Target, a DUF4258 domain-containing protein from Fibrobacteraceae: MNIRISDHAKQHMASCSITEQEVRDLFDEKIPVVKAYQSKEYEDCIEILAEISGKYCKIVYSYITNTVTTAFKLRKNQWLKLTK

Starting nanobody: QVQLVETGGGLVQAGGSLRLSCAASGNISGASRLGWYRQAPGKQRELVAAIPIFDVEIYADSVQGRFTISRDNAKNAVYLQMNSLTPEDTAVYFCNARIEPPGSGGYLYDYWGQGTQVTVSS

In silico complex, binder last:
């Protein structure tokens, strides 16, 4: 799947040591998606939860613009609450 | 090129059900948005339901719990099951696919069917 990654998302990914290729691998189903759902926080987005290189990650994707709009690492307790 | 053809619209009494079908020709693989919009007279076209990636089902608040979107990859089709219909659901319903074609330079193309009329009488 050919996706876009925003400059904002790239900055957050860099600060969390999440690579652009890892995000592309997620959308190509090379990295398992743990959970995905319609976002209540981000209009016109889905939120995707995945473990990427040992990091618990949330990826926010706009299905309107085909763009990862933000991505960041979750604390373990946040991850456990969301993936239950 | 992608072509979308909707069927299944009609007249139904309030509380009734309809099932809309959208047959796609062409490659809808990799669509960022695949689903249904509707437009009532004098109103803007609004999202009803979508099935983007990872099997996530998206619903407008007004239809949540009454409508169900599904997809059949073998038939290259998308469906909308509409239950507990009310007159406020009266509209033309359009199938939509939003796709970034390879080599488009990142440009998103919207493909629309011609629409199918749904009329809910009280």
């Amino acid at each position: 799947m050919n996706i876009r990654i925003s400059d904002h998302a790239k900055q957050h990914m860099a600060s969390c040591s999440i690579t652009e290729q890892e995000v592309r691998d997620l959308f190509d189903e090379k990295i398992p998606v743990v959970k995905a759902y319609q976002s209540k926080e981000y209009e016109d987005c889905i939120e995707i939860l995945a473990e990427i290189s040992g990091k618990y990650c949330k990826i926010v994707y706009s299905y309107i613009t085909n763009t990862v709009t933000t991505a960041f690492k979750l604390r373990k307790n946040q991850w456990l609450k969301l993936t239950k | 090129q992608v072509q979308l053809v909707e069927t299944g619209g009609g007249l139904v009494q309030a509380g009734g059900s309809l099932r809309l079908s959208c047959a796609a020709s062409g490659n809808i693989s990799g669509a960022s948005r695949l689903g249904w919009y509707r437009q009532a007279p004098g109103k803007q076209r609004e999202l009803v339901a979508a099935i983007p990636i990872f099997d996530v089902e998206i619903y407008a608040d007004s239809v949540q719990g009454r409508f169900t979107i599904s997809r059949d990859n073998a038939k290259n089709a998308v469906y909308l099951q509409m239950n507990s219909l009310t007159p406020e659901d009266t509209a033309v319903y359009f199938c939509n696919a939003r796709i970034e074609p390879p080599g488009s330079g990142g440009y998103l193309y919207d493909y629309w069917g011609q629409g199918t009329q749904v009329t809910v009488s009280s």

The target site centres on a hydrophobic surface formed by helical Phe27, strand residues Ala36, Tyr37, Ile46, Ile48 and Tyr61, and loop residues Met1, Val33, Tyr63 and Ile64. Polar Asn2, Arg4, Gln38, Thr65 and Asn66 complete it. The nanobody meets it with its three binding loops, CDR1, CDR2 and CDR3.

Every structure and binding verdict here is computed, and none has been measured. Numbering runs sequentially along each chain, not by an antibody scheme. All mutations are in the binder, and each round is compared with the current lead, initially the starting nanobody.

Is Ile53→Leu with Tyr59→Ala, both in CDR2, better than, worse than or the same as the current lead?

Prediction: Worse. Ile53 rests against target Met1, Phe27, Ile46 and Tyr61. Leucine, branched farther from the backbone, misses Ile46, and that uncompensated loss may matter. Position 59 only grazes target Gln38 either way.

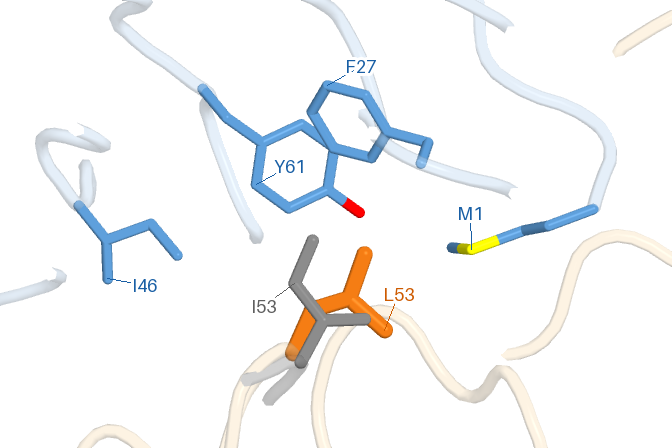
Ile53→Leu beside target Met1, Phe27, Ile46 and Tyr61, with the old side chain gray, the new one orange and target residues blue. Throughout, dashed lines are the polar contacts of just the one model drawn; the text counts only contacts that most of the models share.

Does Val56→Met in CDR2 with Leu108→Met in CDR3 favour binding or disfavour it?

Prediction: Strongly disfavours it. Position 56 still meets target Ala36, Tyr37 and Ile46, and position 108 still meets Thr65 and Asn66. Binder Arg33 loses target Ile64, but Glu100 gains a salt bridge to target Arg4. The contacts do not explain so large a drop.

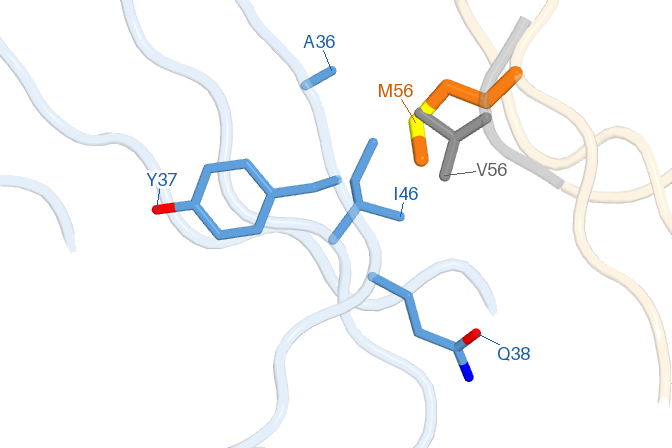
Val56→Met beside target Ala36, Tyr37, Gln38 and Ile46.

Which binds more strongly, the current lead or a variant with Phe54→Thr in CDR2 and Leu108→Val in CDR3?

Prediction: The lead, by far. The variant cannot be placed reliably on the target. Phe54 lies against target Phe27, Val33 and Ile48, a greasy patch that small, polar threonine probably cannot cover, though the shorter Val108 may contribute.

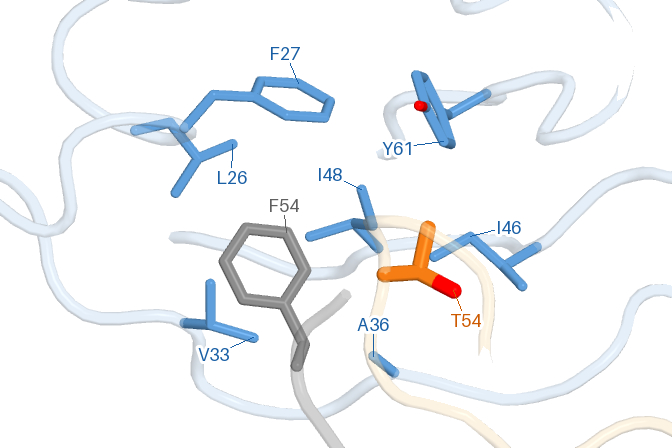
Phe54→Thr laid onto the lead's pose, near target Phe27, Val33 and Ile48.

Is Glu100→Trp with Leu108→Ile, both in CDR3, better, worse or the same?

Prediction: Worse. Glu100 hydrogen-bonds to target Asn2 and Asn66. Tryptophan gives up those bonds to lean on Arg4, Thr65 and Asn66, while Ile108 makes no lasting contact. Bulk seems a poor substitute for hydrogen bonds at this polar edge.

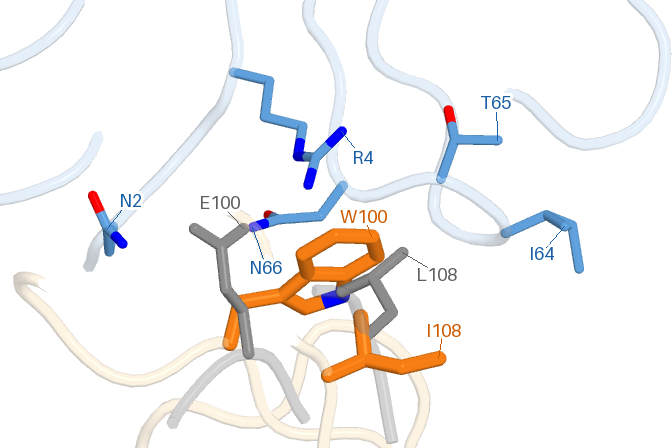
Glu100→Trp and Leu108→Ile near target Asn2, Arg4, Thr65 and Asn66.

Does Arg33→Thr in CDR1 with Arg98→Leu in CDR3 help or hinder binding?

Prediction: Helps. Arg33 lay against target Tyr63 and Ile64, whereas threonine hydrogen-bonds to the Tyr63 backbone. Leu98 trades arginine's bond to the Ile64 backbone for nonpolar contact, plausibly suiting that hydrophobic residue. Binder Tyr59, Gly106 and Tyr107 gain hydrogen bonds to target Gln38, Asn66 and Arg4 respectively. Neither mutation can be credited alone, and both enter the current lead.

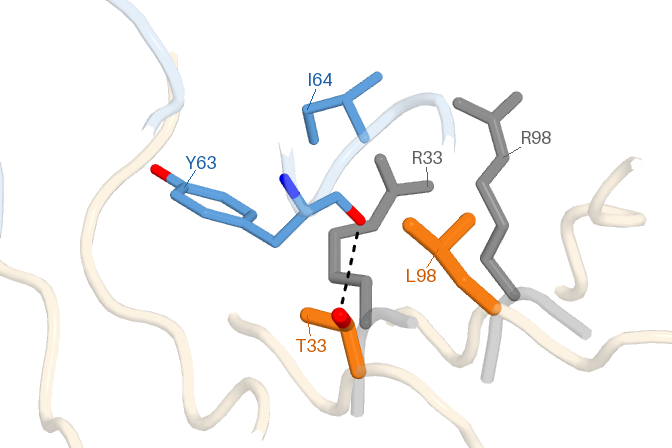
Arg33→Thr and Arg98→Leu beside target Tyr63 and Ile64.

Rank Ile58→Pro in CDR2 with Tyr107→Phe in CDR3 against the current lead: which binds more strongly?

Prediction: The lead. Ile58 spans target Gln38 and Tyr63, but proline reaches only Tyr63. Phe107 lacks the hydroxyl of tyrosine and loses both the hydrogen bond and steady contact with target Arg4. Either loss could be responsible.

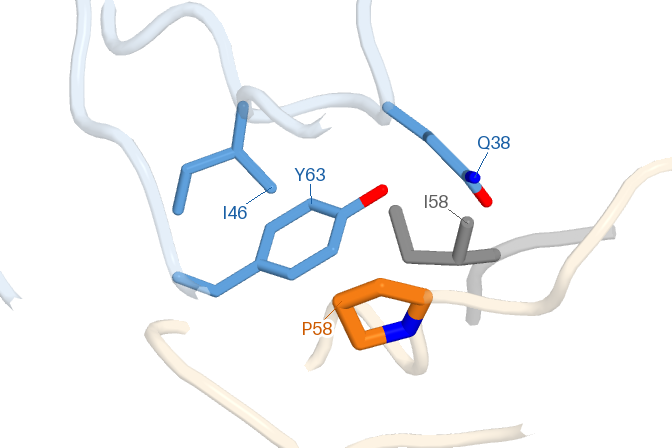
Ile58→Pro beside target Gln38, Ile46 and Tyr63.

Is Glu100→Lys with Leu108→Gly, both in CDR3, better, worse or the same?

Prediction: Far worse. Lysine touches target Met1 and Asn66 but drops the hydrogen bond to Asn2, and its positive charge may be unwelcome near target Arg4. Glycine has no side chain to replace leucine against Asn66, and binder Leu98 also leaves target Ile64.

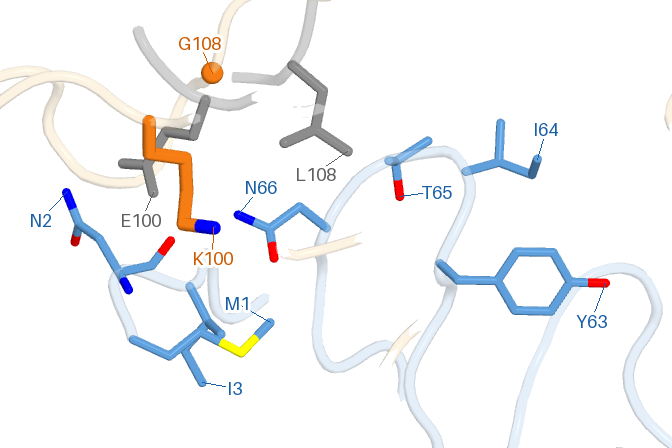
Glu100→Lys and Leu108→Gly near target Met1, Asn2 and Asn66.

Does Val56→Gly in CDR2 with Gly105→Ser in CDR3 favour binding or disfavour it?

Prediction: Strongly disfavours it. No dependable bound structure emerges. Gly105 only skims target Asn2 and Arg4, so the likelier cause is stripping away the valine that covers target Ala36, Tyr37 and Ile46, although serine could also alter the loop.

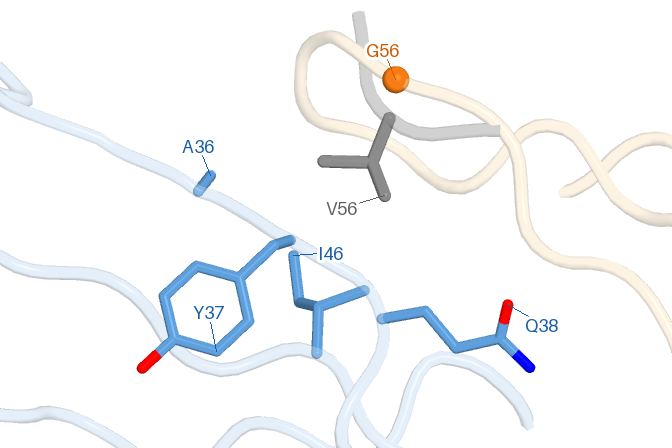
Val56→Gly laid onto the lead's pose, near target Ala36, Tyr37 and Ile46.

Which binds more strongly, the current lead or a variant with Pro52→Asp in CDR2 and Pro101→Gly in CDR3?

Prediction: The lead, by a wide margin. The variant's position on the target is uncertain. Pro52 sits against target Tyr63, where partly burying a negative charge is probably costly. Pro101 has no lasting target contact.

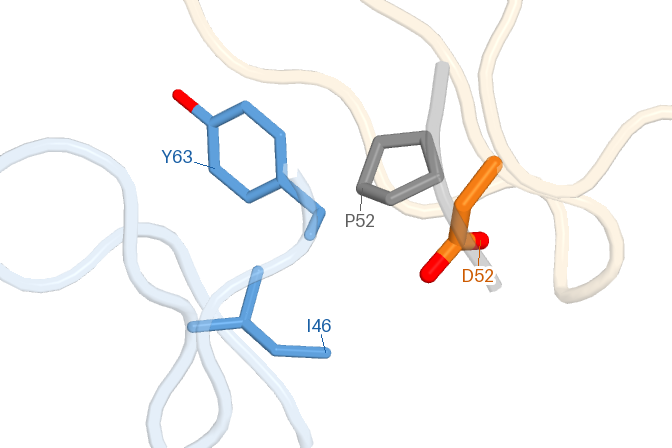
Pro52→Asp laid onto the lead's pose, near target Ile46 and Tyr63.

Is Phe54→Thr with Ile58→Ala, both in CDR2, better, worse or the same?

Prediction: Far worse. Again the model settles on no convincing complex. The mutations shrink the side chains facing target Phe27, Val33 and Ile48, and target Gln38 and Tyr63. Thr54 has now fared badly with different partners, which points toward the missing ring.

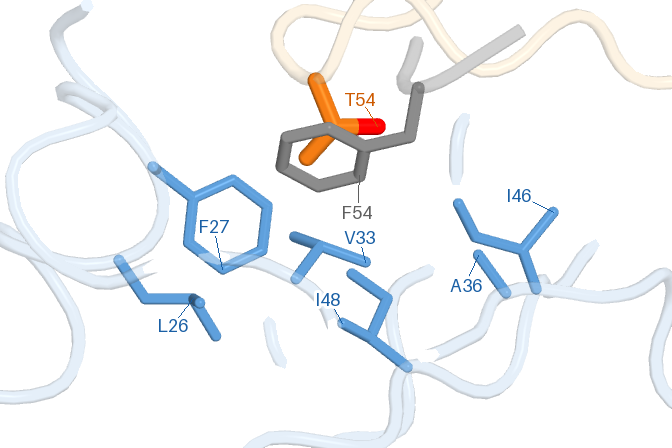
Phe54→Thr near target Phe27, Val33 and Ile48.

Does Phe54→Val with Ile58→Val, both in CDR2, help or hinder binding?

Prediction: Hinders it greatly. Val58 keeps target Gln38 and Tyr63, but Val54 abandons Phe27, Val33 and Ile48 and merely brushes Glu29. Binder Glu100 and Gly106 lose hydrogen bonds too. Being hydrophobic is apparently not enough at position 54 without sufficient reach.

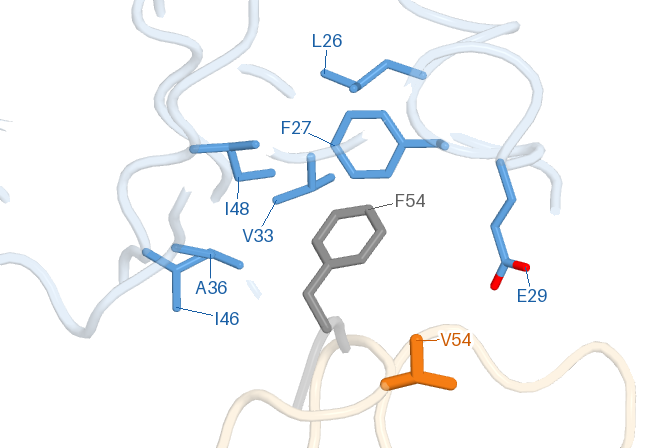
Phe54→Val near target Phe27, Glu29, Val33 and Ile48.

Rank Gly106→Ser with Leu108→Phe, both in CDR3, against the current lead: which binds more strongly?

Prediction: The lead. Ser106 loses glycine's backbone hydrogen bond to target Asn66. Phe108 keeps Asn66 and adds Asn2, but binder Leu98 loses target Ile64 and Tyr107 loses its bond to target Arg4. The larger side chains may unsettle the loop.

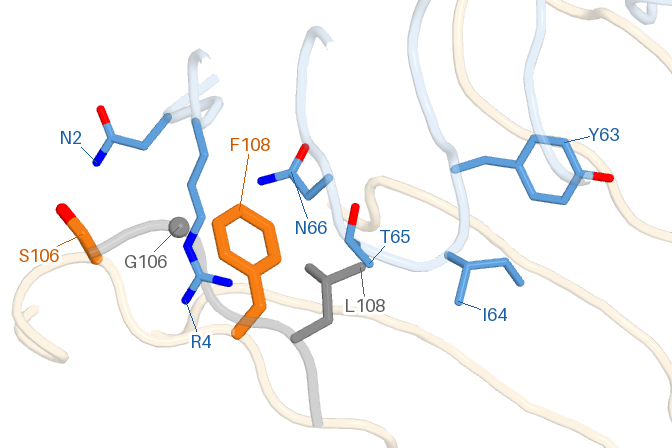
Leu108→Phe and Gly106→Ser near target Asn2, Arg4 and Asn66.

Is Val56→Ile in CDR2 with Leu98→His in CDR3 better, worse or the same?

Prediction: Worse. Ile56 retains target Ala36, Tyr37 and Ile46, and His98 retains Ile64, so the contacts offer no clear reason. The extra carbon may crowd position 56, or polar histidine may suit Ile64 less well.

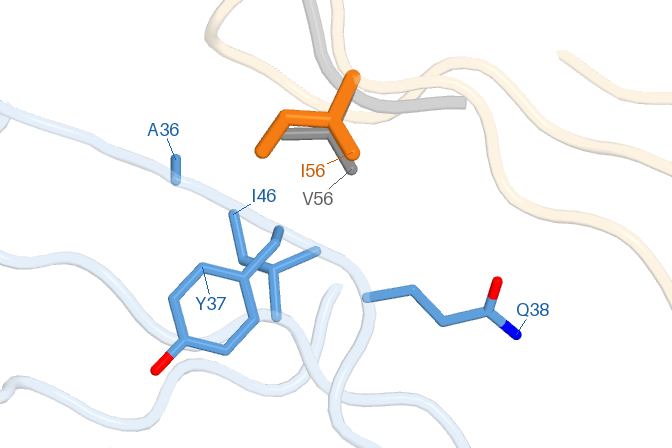
Val56→Ile beside target Ala36, Tyr37, Gln38 and Ile46.

Does Ile53→Thr with Phe54→Leu, both in CDR2, favour binding or disfavour it?

Prediction: Strongly disfavours it. Thr53 keeps target Met1, Phe27 and Tyr61 but loses Ile46. Leu54 holds Val33 and Ile48 yet misses Phe27, suggesting that even a sizeable aliphatic chain cannot replace the ring. Hydrogen bonds to target Gln38 and Asn66 also disappear.

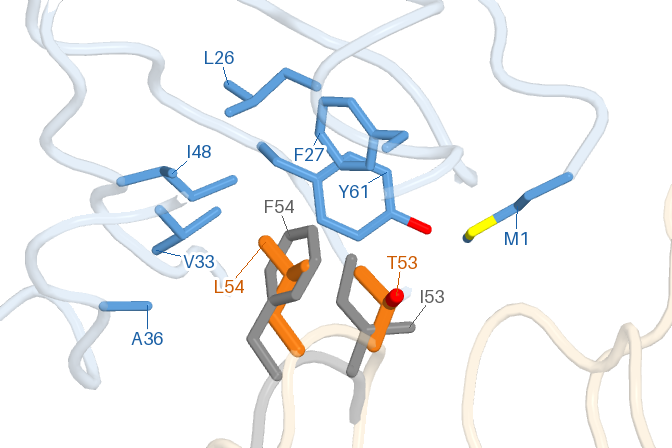
Phe54→Leu and Ile53→Thr near target Met1, Phe27, Val33, Ile48 and Tyr61.

Which binds more strongly, the current lead or a variant with Glu57→Ser and Ile58→Phe in CDR2?

Prediction: The lead. Position 57 stays marginal beside target Gln38. Phe58 adds target Ile46 to Gln38 and Tyr63, but binder Tyr59 and Gly106 lose their backbone hydrogen bonds to the target. The ring may win its extra contact by displacing its neighbours.

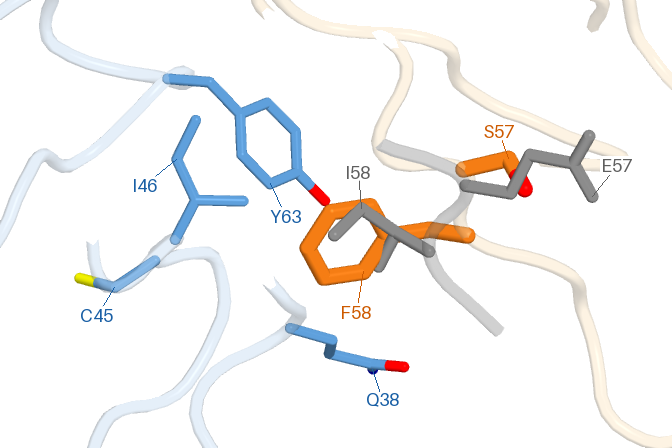
Ile58→Phe and Glu57→Ser near target Gln38, Ile46 and Tyr63.

Is Ile58→Pro in CDR2 with Gly106→Tyr in CDR3 better, worse or the same?

Prediction: Far worse. Proline again misses target Gln38. Tyr106 forfeits the backbone bond to target Asn66 and only skirts Asn2, Ile3, Arg4 and Arg24. Both replacements of Gly106 lose that bond, suggesting that it depends on glycine's small size or flexibility.

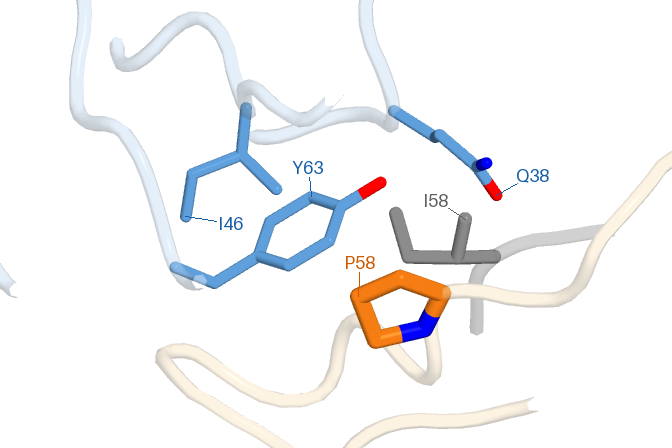
Ile58→Pro beside target Gln38, Ile46 and Tyr63.

Does Pro52→Leu with Ile53→Arg, both in CDR2, help or hinder binding?

Prediction: Helps. Leu52 keeps target Tyr63 and picks up Ile46, which position 53 gives up. Arg53 still lies along target Met1, Phe27 and Tyr61, and adds hydrogen bonds to Tyr61 and Asn66. Arginine's hydrocarbon stem and polar tip seem suited to this mixed surface, with leucine perhaps supplying the cover missing from earlier variants at 53. Both mutations join the current lead.

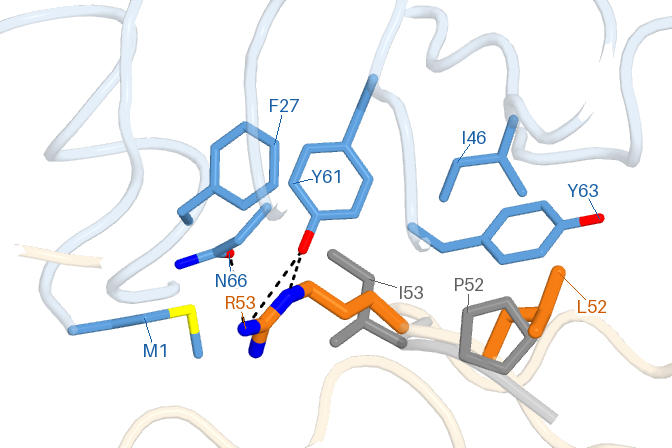
Ile53→Arg and Pro52→Leu near target Met1, Phe27, Ile46, Tyr61, Tyr63 and Asn66.

Rank Thr33→Gln in CDR1 with Arg53→Gly in CDR2 against the current lead: which binds more strongly?

Prediction: The lead. Position 33 rests on target Tyr63 as either residue. Gly53 loses all of arginine's contacts and hydrogen bonds and only grazes target Ile46, making it the more probable cause.

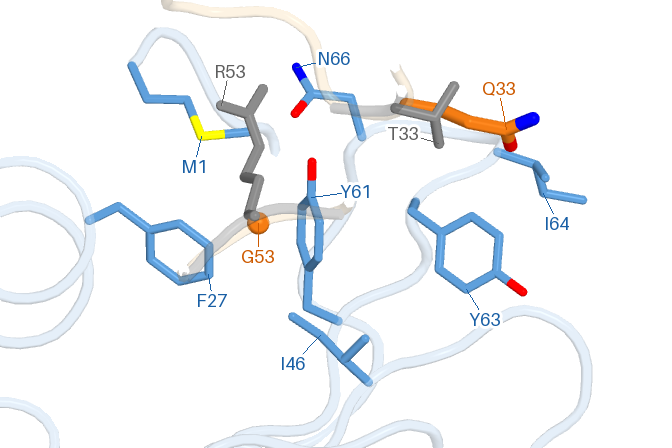
Arg53→Gly and Thr33→Gln near target Met1, Phe27, Tyr61, Tyr63 and Asn66.

Is Thr33→Arg in CDR1 with Pro101→Gly in CDR3 better, worse or the same?

Prediction: Better. Arg33, the starting residue, lies against target Tyr63 as threonine did, and position 101 still has no steady contact, so the contacts leave the gain unexplained. Glycine may let CDR3 relax. Its presence here also suggests that Asp52 was the problem in the earlier round with Pro101→Gly. Both mutations are kept.

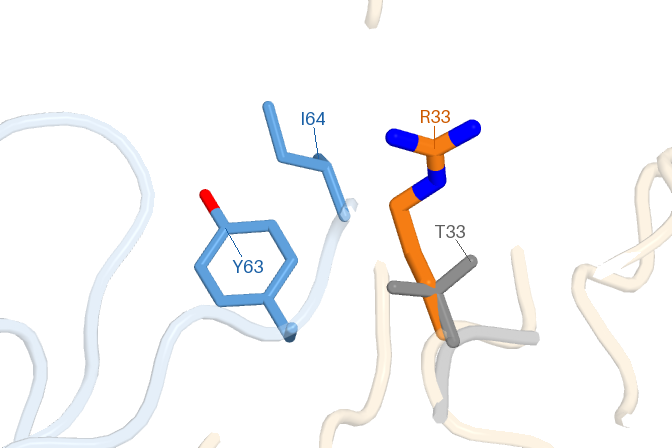
Thr33→Arg beside target Tyr63 and Ile64.

This variant is the best overall, predicted to bind far better than the start and with a confidently modelled interface. Its net mutations are Pro52→Leu, Ile53→Arg, Arg98→Leu and Pro101→Gly.

Final nanobody: QVQLVETGGGLVQAGGSLRLSCAASGNISGASRLGWYRQAPGKQRELVAAILRFDVEIYADSVQGRFTISRDNAKNAVYLQMNSLTPEDTAVYFCNALIEGPGSGGYLYDYWGQGTQVTVSS

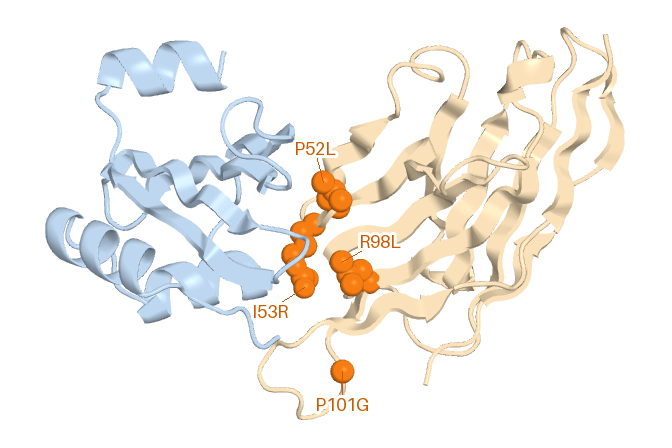
The final complex, with the target pale blue, the binder pale orange and side chains that differ from the start as orange spheres.

Mutations always came in pairs, so preferences at single positions are inferences. The predictions favour a hydrophobic CDR2 core: aromatic Phe54 against target Phe27, Val33, Ile46 and Ile48; compact Val56 against target Ala36, Tyr37 and Ile46; Leu52 across target Ile46 and Tyr63; and medium-sized Ile58 beside target Gln38. At position 53 they favour arginine, long enough to lie along the nonpolar surface and hydrogen-bond to target Tyr61 and Asn66.

Around that core, the favoured design has binder Ser32 and Arg33 on target Tyr63, Glu100 hydrogen-bonded to target Asn2, Gly106 offering its backbone to target Asn66, and Leu108 along target Ile64 to Asn66. Leucine at 98 and glycine at 101 accompany predicted gains, though neither is a firm contact in the final model.

The predictions argue against smaller side chains at 54, resizing 56 or 58, a negative charge at 52, tryptophan or lysine at 100, and replacing Gly106 or Leu108. They favour close fit with hydrogen bonds preserved over bulk that simply touches more of the target.